The target is an ANTAR domain-containing protein from Streptomyces.

Target (residues unprefixed): MESHPSIDQARGMLMTLGPCTADEAWEILVEVSQHSNTKLRAVAEELIATTEGEPLPTPVRVALGEALRRRRAATG

Starting antibody Fv (heavy chain H:, light chain L:, each numbered sequentially): VH: QVQLQESGGGLVQPRGSLKLSCAASGFTFSDYALNWVRQAPGKGLEWVARIRSKKRNYATYYADSVRDRFTISRDDSQSMLYLQMNNLKTEDTGIYYCVRGNKKGAFDYWGQGTTLTVSS VL: DIQLTQSPSSLAVSAGEKVTMNCKSSQNLNLLPNYPLRLAWYRQKPGQSPKLLIYWASNRESGVPDRFTGSGSGTDFTLTISSVQAEDLAVYYCKQSLTWYTFGGGTKLEIK

In silico complex, binder last:
């Protein structure tokens, strides 16, 4: 049995602040994890921390920016 | 009233070591991330190091210019922040500020600073 | 790293004049459309430690006079002092906190 309350919270954050759909939020998290070479839960925890004033680690911020840019280009 | 008071600055030779302290009061210390920011004489501000709150497992982070030479630490039971500085260089000379971060991503309280001079 | 370039590096104005100073980021600071901009402004009076003036690009910190106004987004940010007073003699710094921390080089304001 696997618990991921931090992953669910990070998805909710992305859905609200993007905004984006739940499926898009999941895709963004996975892409950021892969492109930053950072475990999915760690990415989620860093994203949650940033809503409480923490800065993002550079690999996570760069990967997130790329993921968002790619999706904005696809939607026109 | 939030207060941050640095101490421990002084004159040190190159490659020497020094430990700075910061006494905090007027807030729940364990709830906040703390930072060191420095300012060389006549120059601008440079972030040096950050230590996260208890909730964030006291994770530590450093500017590239000080990594592997400086160590940030805290003692929440005494509301103290520390900076151990080893292998000091002349470019480390400056005023060192103890700084509190907030949930807005800003540095909302600064101490008065303590001066480090690295000179042969 | 995100670099911040402030301009002008210094200026001198008479009391009562309007002052505008700029901070340009090497990278876009908009993380998400609805996410707050992590750009702050600090004032450092001679011989004193810095003081927070503006957070989230445009929000004044408590106790800061309303003659100080922050604005901007993306890569371009501005601090405006609508009617400069003698006590505003200081160096002003912008700072980003999106990824770690970078300060601009500062703008020195002198009062004639």
């Amino acid at each position: 049995m696997e618990s991921h309350p931090s992953i669910d919270q990070a998805r909710g954050m992305l859905m609200t602040l993007g905004p984006c759909t739940a499926d898009e939020a999941w895709e963004i998290l996975v892409e950021v994890s892969q492109h930053s070479n950072t475990k999915l839960r760690a990415v989620a925890e860093e994203l949650i921390a940033t809503t409480e004033g923490e800065p993002l680690p550079t690999p996570v911020r760069v990967a997130l920016g790329e993921a968002l840019r790619r999706r904005r280009a696809a939607t026109g | 009233q939030v207060q941050l008071q640095e101490s421990g600055g002084g004159l040190v030779q190159p490659r020497g070591s020094l430990k700075l302290s910061c006494a905090a009061s007027g807030f729940t210390f364990s709830d906040y991330a703390l930072n060191w920011v420095r300012q060389a004489p006549g120059k601008g501000l440079e972030w040096v190091a950050r230590i996260r709150s208890k909730k964030r497992n006291y994770a530590t982070y450093y500017a590239d210019s000080v990594r592997d030479r400086f160590t940030i630490s805290r003692d929440d039971s005494q509301s103290m922040l520390y900076l151990q500085m080893n292998n000091l260089k002349t470019e480390d000379t400056g005023i060192y500020y103890c700084v509190r971060g907030n949930k807005k991503g800003a540095f909302d309280y600064w101490g008065q600073g303590t001066t480090l001079t690295v000179s042969s | 790293d995100i670099q911040l370039t402030q301009s002008p590096s210094s200026l001198a104005v008479s009391a009562g004049e309007k002052v505008t100073m700029n901070c340009k980021s090497s990278q876009n600071l908009n993380l998400l459309p609805n996410y707050p901009l992590r750009l702050a402004w600090y004032r450092q009076k001679p011989g004193q430690s810095p003081k927070l003036l503006i957070y989230w690009a445009s929000n004044r910190e408590s106790g800061v006079p309303d003659r100080f106004t922050g604005s901007g987004s993306g890569t371009d940010f501005t601090l405006t002092i609508s009617s400069v007073q003698a006590e505003d003699l200081a160096v002003y710094y912008c700072k980003q906190s999106l990824t770690w921390y970078t300060f601009g080089g500062g703008t020195k304001l002198e009062i004639k």

Every structure and outcome here is computed rather than measured, so real binding may differ.

Q: What is the expected affinity change for the mutant with H:Ala33→Phe, H:Arg50→Lys, H:Arg52→Val and L:Leu31→Asn?

A: A large predicted decrease, so the starting design remains the current lead. In it, H:Arg50 and H:Arg52 form salt bridges with Glu54, H:Arg52 also pairs with Glu46, and L:Leu31 rests against Leu56 and Leu64. The mutant cannot be placed reliably. Valine cannot pair with an acid and asparagine suits leucines poorly, but no single swap can be blamed.

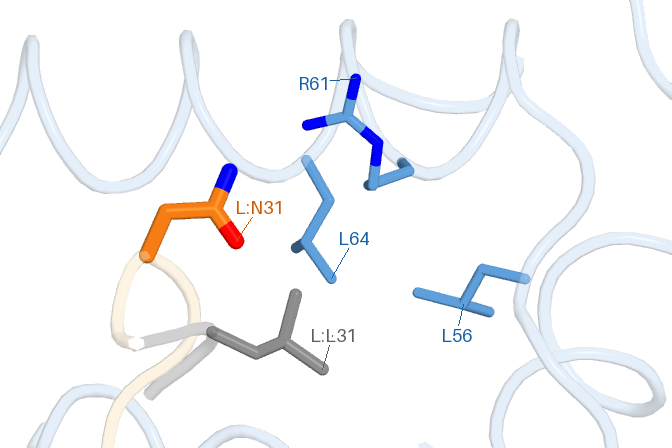
L:Leu31→Asn near Leu56, Arg61 and Leu64, with the old side chain gray, the new one orange and target residues blue. Here and below, any dashes link polar atoms that lie close in one sampled model; only those that persist from model to model count as bonds in the text.

Q: How is the thermodynamic favourability of binding affected by L:Arg38→Phe and L:Thr99→Leu?

A: It is predicted to fall sharply. L:Arg38 hydrogen-bonds to the Thr50 backbone, and L:Thr99 to Thr58 and the Leu56 backbone. Their greasy replacements find new packing, L:Phe38 along Thr51 to Gly53 and L:Leu99 against Leu17, Thr50 and Leu56. However, the antibody shifts, breaking the salt bridges from H:Arg52 to Glu46 and H:Lys55 to Glu52, which probably outweighs the gain.

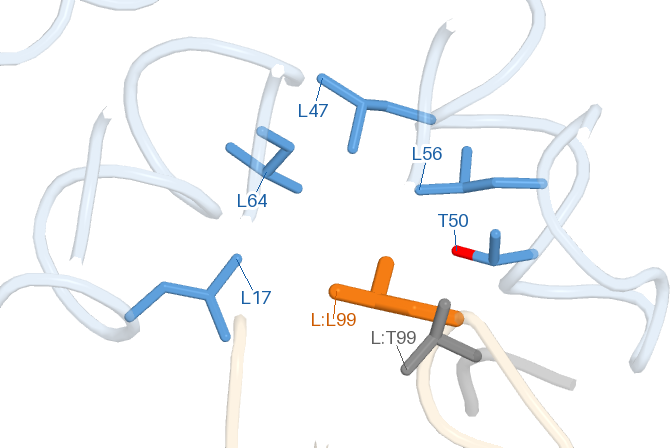
L:Thr99→Leu near Leu17, Thr50 and Leu56, with the old binder laid onto the new pose.

Q: Would you expect H:Arg52→Phe, L:Leu31→Tyr, L:Trp100→Arg and L:Tyr101→Val to help this binder engage the target?

A: No, they should hinder it badly, and no dependable pose emerges. H:Arg52 again loses the charge that matches Glu46 and Glu54, and L:Leu31 becomes bulkier. In CDR-L3, the swaps remove the rings of L:Trp100 and L:Tyr101, which lie against Pro55. Which change matters most is unresolved.

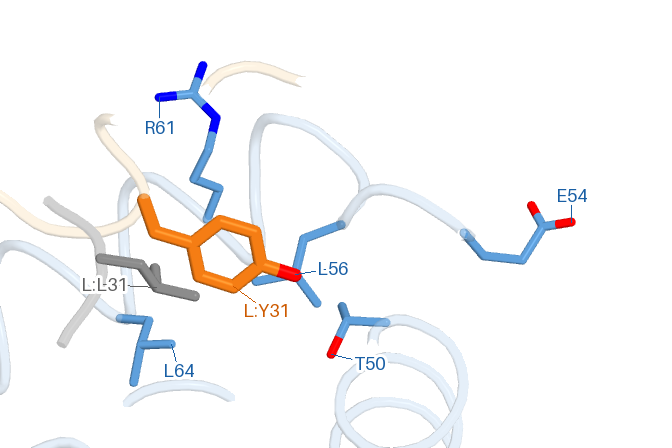
L:Leu31→Tyr near Thr50, Leu56, Arg61 and Leu64.

Q: What affinity change is expected from L:Leu32→Gly and L:Leu98→Ile?

A: A steep predicted drop. L:Leu32, in CDR-L1, nestles among Leu14, Leu17, Gly18 and Leu68, whereas glycine only grazes Leu17 and Arg72. L:Ile98 preserves the backbone hydrogen bond to Leu56 and the packing on Arg61. The emptied hydrophobic patch is therefore the likelier cause.

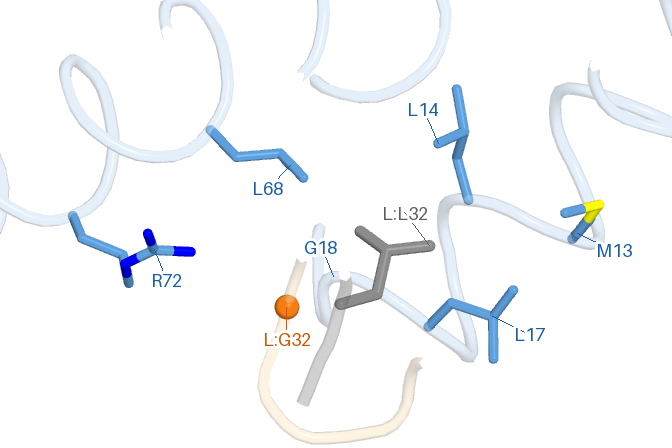
L:Leu32→Gly near Leu14, Leu17, Gly18 and Leu68.

Q: How do H:Ala33→Ser, H:Arg52→Met, H:Arg56→Gln and L:Gln27→Met affect the favourability of binding?

A: It goes far down in the prediction. H:Met52 still touches Glu54 but cannot form salt bridges. H:Gln56 gives up arginine's pairing with Glu52, and L:Met27 loses the hydrogen bond to Arg61. H:Ser33, like alanine, hardly reaches Glu54. Stripping positive charge from CDR-H2 plausibly hurts on this acidic surface, even though H:Lys103 gains a salt bridge to Glu52.

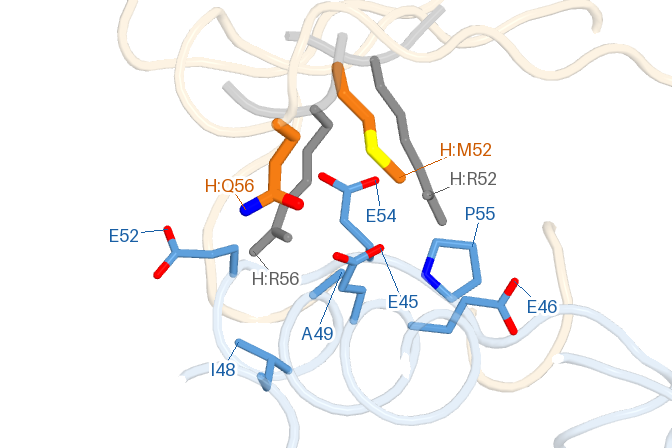
H:Arg52→Met and H:Arg56→Gln near Glu46, Ala49, Glu52 and Glu54.

Q: Should L:Pro33→Lys and L:Tyr35→Met help the binder engage?

A: Yes, they should help, and this mutant becomes the current lead. L:Pro33 simply lies against Gly18, while L:Lys33 makes backbone hydrogen bonds with Leu17 and Gly18 and packs against Pro19. Unlike proline, lysine has a backbone NH to donate, which may matter more than its charge. L:Met35 surrenders tyrosine's hydrogen bonds to Thr50 and makes only light contact, while L:Arg38 gains a bond to the Glu54 backbone.

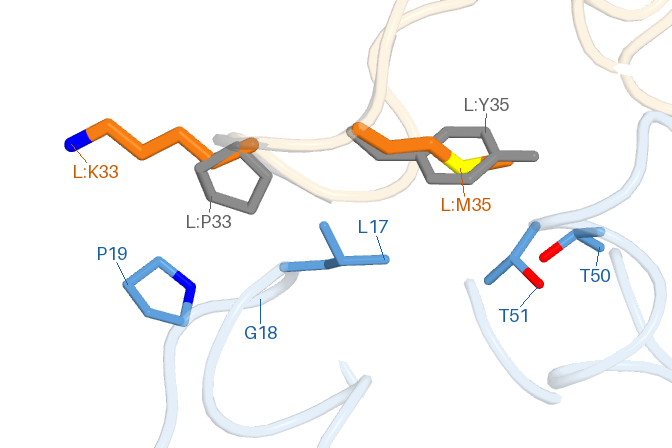
L:Pro33→Lys and L:Tyr35→Met near Leu17, Gly18, Pro19 and Thr50.

Q: What is the expected affinity change with L:Lys33→Pro, L:Asn34→Leu, L:Thr99→Arg and L:Trp100→Arg?

A: A large predicted decrease, with no trustworthy pose. Proline takes back the backbone NH, and leucine lacks the amide with which L:Asn34 bonds to the Thr16 backbone. The new arginines replace residues that lie along Pro55 to Thr58, close to Arg61. Crowding and charge repulsion there are plausible but unconfirmed.

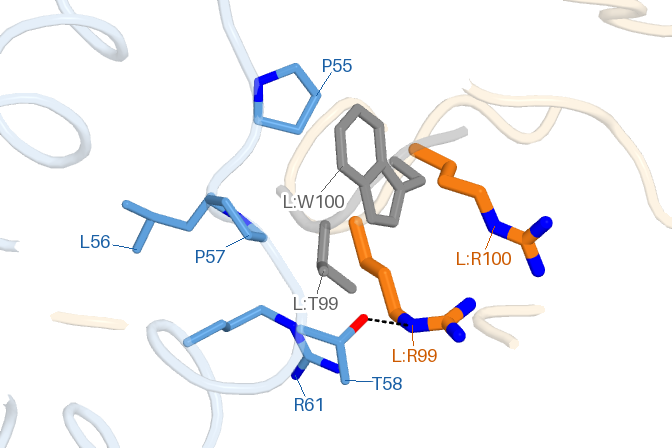
L:Thr99→Arg and L:Trp100→Arg near Pro55, Pro57, Thr58 and Arg61.

Q: How is the favourability of binding affected by L:Leu31→Phe, L:Asn34→Leu, L:Arg38→Lys and L:Tyr101→Ile?

A: It is predicted to go down. L:Phe31 adds Leu56 and Arg61 to its contact with Leu64, while L:Lys38 and L:Ile101 keep their predecessors' contacts. But L:Leu34 drops the hydrogen bond to Thr16, and L:Thr99 loses bonds to Leu56 and Thr58. The extra packing apparently fails to repay these polar losses.

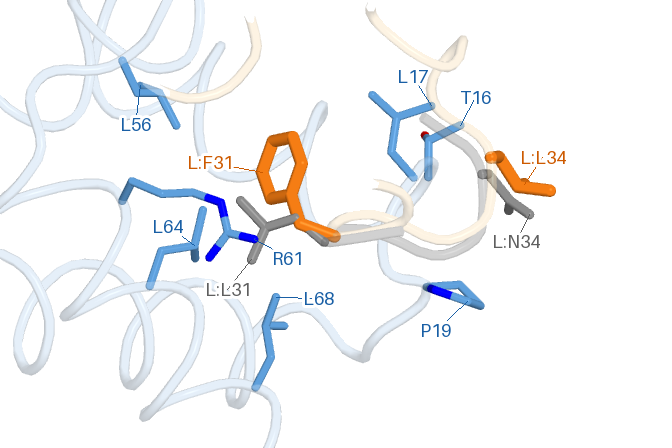
L:Leu31→Phe and L:Asn34→Leu near Thr16, Leu17, Leu56, Arg61 and Leu64.

Q: Would you expect H:Lys103→Met and L:Met35→Glu to aid engagement?

A: No, they should hinder it. In CDR-H3, H:Met103 retains lysine's packing on Glu52 and backbone bond to Gly53, and L:Glu35 settles against Leu17. L:Arg38 loses its bond to Glu54, but the contacts otherwise explain little. Removing a positive charge beside Glu52 and placing an acid against a leucine may both cost something.

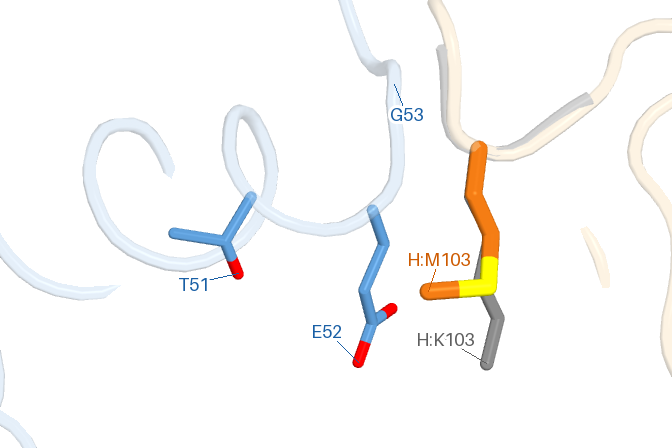
H:Lys103→Met near Thr51, Glu52 and Gly53.

Q: What affinity change is expected for L:Asn34→Arg, L:Arg38→Gln, L:Thr99→Ser and L:Trp100→Thr?

A: A predicted increase, making this mutant the current lead. L:Arg34 keeps the backbone bond to Leu17, and its long side chain reaches Pro19. L:Ser99 hydrogen-bonds to Arg61 rather than Leu56 and Thr58. L:Thr100 trades tryptophan's packing on Pro55 and Pro57 for a backbone bond to Leu56, and L:Gln38 lets go of the target. Elsewhere, H:Arg50 gains packing on Pro55 and H:Tyr61 bonds to Glu46. Smaller CDR-L3 side chains may let the antibody seat better, though the credit cannot be divided.

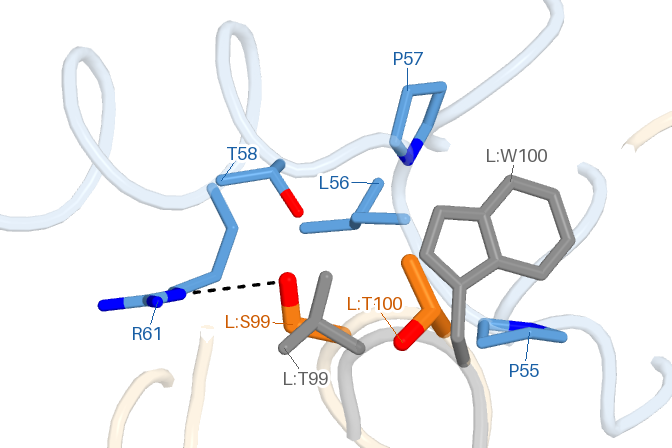
L:Thr99→Ser and L:Trp100→Thr near Pro55, Leu56, Pro57, Thr58 and Arg61.

Q: How is the favourability of binding affected by H:Arg56→Tyr and L:Asn59→Thr?

A: It is essentially unaffected in the prediction, so the current lead stands. H:Tyr56 keeps the packing on Ala49 and replaces the salt bridge to Glu52 with a hydrogen bond, apparently an even trade. Neither residue at L:59 makes lasting contact with the target.

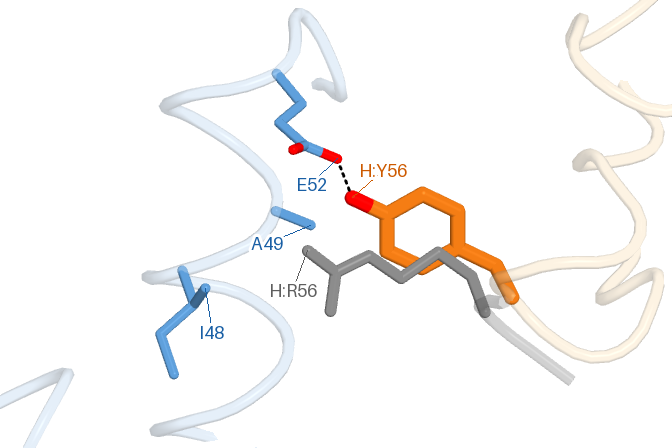
H:Arg56→Tyr near Ile48, Ala49 and Glu52.

Q: Should H:Arg56→Tyr, H:Gly101→Ala, L:Leu37→Pro and L:Tyr101→Thr help the binder engage?

A: Yes, they should help, and this mutant takes over as the current lead. H:Tyr56 now packs against Glu54 as well as Ala49, while L:Thr101 only brushes Pro55, where tyrosine packed. H:Lys103 gains a salt bridge to Glu52, and H:Arg52 a bond to the Pro55 backbone. H:Ala101 and L:Pro37 make no steady contact but may stiffen their loops. Since H:Tyr56 brought no gain in the previous mutant, its companions probably contribute.

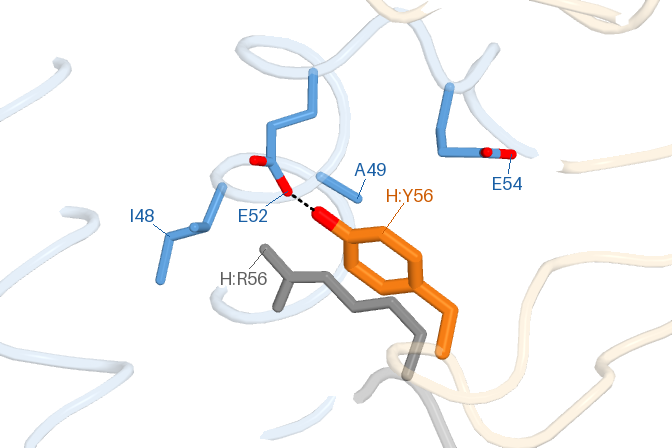
H:Arg56→Tyr near Ala49, Glu52 and Glu54.

Q: What is the expected affinity change with H:Arg50→Phe, H:Lys103→His, H:Lys104→Ser and L:Leu32→Trp?

A: A large predicted decrease. L:Trp32 spreads further than leucine across the hydrophobic patch, reaching Met13, Leu47 and Leu64. Yet H:Phe50 loses the salt bridge to Glu54, H:His103 loses the one to Glu52, and H:Arg52 parts from Glu46. H:Ser104, like lysine, scarcely meets Gly53. Lost charge pairing is the likely cost, although tryptophan's bulk may also disturb the fit.

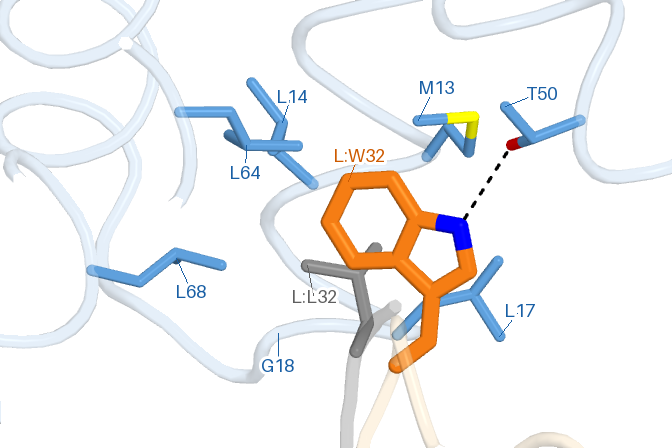
L:Leu32→Trp near Met13, Leu14, Leu17, Leu64 and Leu68.

Q: How do L:Ser97→Asp and L:Ser99→Leu affect the favourability of binding?

A: It is predicted to plunge, and the mutant finds no reliable pose. L:Ser97 sits at the edge of Pro55, while L:Ser99 bonds to the Leu56 backbone and packs against Arg61. Each larger side chain tried at L:99 has accompanied a severe loss, suggesting limited room, though the new aspartate could share the blame.

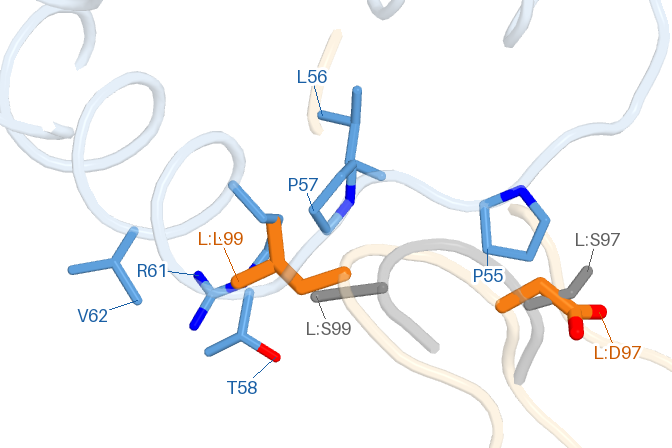
L:Ser97→Asp and L:Ser99→Leu near Pro55, Leu56, Thr58 and Arg61, with the mutant laid onto the earlier design's pose.

Q: Would you expect H:Tyr56→Arg, L:Lys33→Pro, L:Arg34→Asn and L:Met35→Leu to aid engagement?

A: No, they should hinder it. H:Arg56 regains its salt bridge to Glu52, but H:Lys103 loses its own. L:Pro33 forfeits the backbone bonds to Leu17 and Gly18, and neither it nor L:Asn34 packs against Pro19. L:Leu35 touches only Leu17, where methionine also reaches Met13 and Thr50 in the current lead. A looser CDR-L1 grip probably explains the decline.

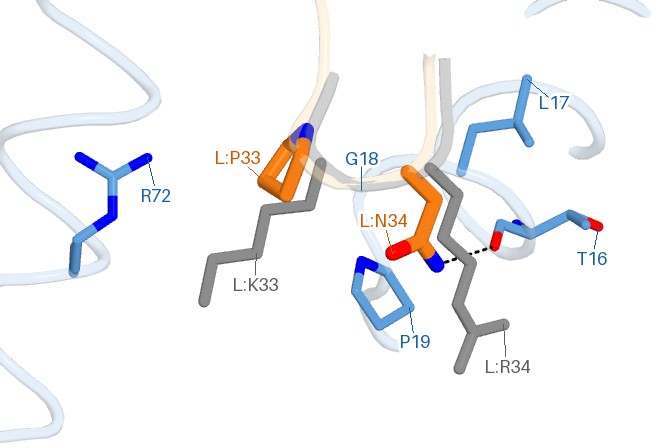
L:Lys33→Pro and L:Arg34→Asn near Thr16, Leu17, Gly18 and Pro19.

The best design overall is the mutant that introduced H:Ala101, L:Pro37 and L:Thr101 alongside H:Tyr56. It also carries L:Lys33, L:Met35, L:Arg34, L:Gln38, L:Ser99 and L:Thr100 from earlier leads. Its modelled interface is confident, and its predicted binding is far better than that of the starting design.

Final sequence: VH: QVQLQESGGGLVQPRGSLKLSCAASGFTFSDYALNWVRQAPGKGLEWVARIRSKKYNYATYYADSVRDRFTISRDDSQSMLYLQMNNLKTEDTGIYYCVRANKKGAFDYWGQGTTLTVSS VL: DIQLTQSPSSLAVSAGEKVTMNCKSSQNLNLLKRMPPQLAWYRQKPGQSPKLLIYWASNRESGVPDRFTGSGSGTDFTLTISSVQAEDLAVYYCKQSLSTTTFGGGTKLEIK

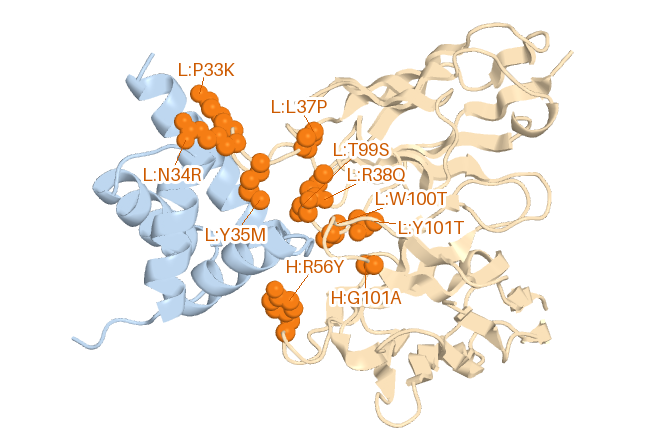
The whole final complex, with the target pale blue, the binder pale orange and side chains that differ from the start as orange spheres.

Q: What does this target want from a binder?

A: The predictions favor positive charge facing Glu46, Glu52 and Glu54, supplied by H:Arg50, H:Arg52, H:Lys55 and H:Lys103. Either tyrosine or arginine serves at H:56.

Against the hydrophobic patch, they favor leucines at L:31 and L:32 and a flexible methionine at L:35. Lysine at L:33 and arginine at L:34 let the loop backbone bond to Leu17 and Gly18 while their long side chains cover Pro19. Along Pro55 to Arg61, the preference is for L:Leu98 followed by small hydroxyl-bearing residues, with CDR-L3 hydrogen-bonded to the Leu56 backbone.

The predictions argue against uncharged residues at H:50, H:52 or H:103, glycine at L:32, proline at L:33, an acid at L:35 and bulk at L:99. Added hydrophobic contact does not appear to compensate for broken salt bridges. Because every mutant combines swaps, these preferences are inferred from patterns rather than isolated effects.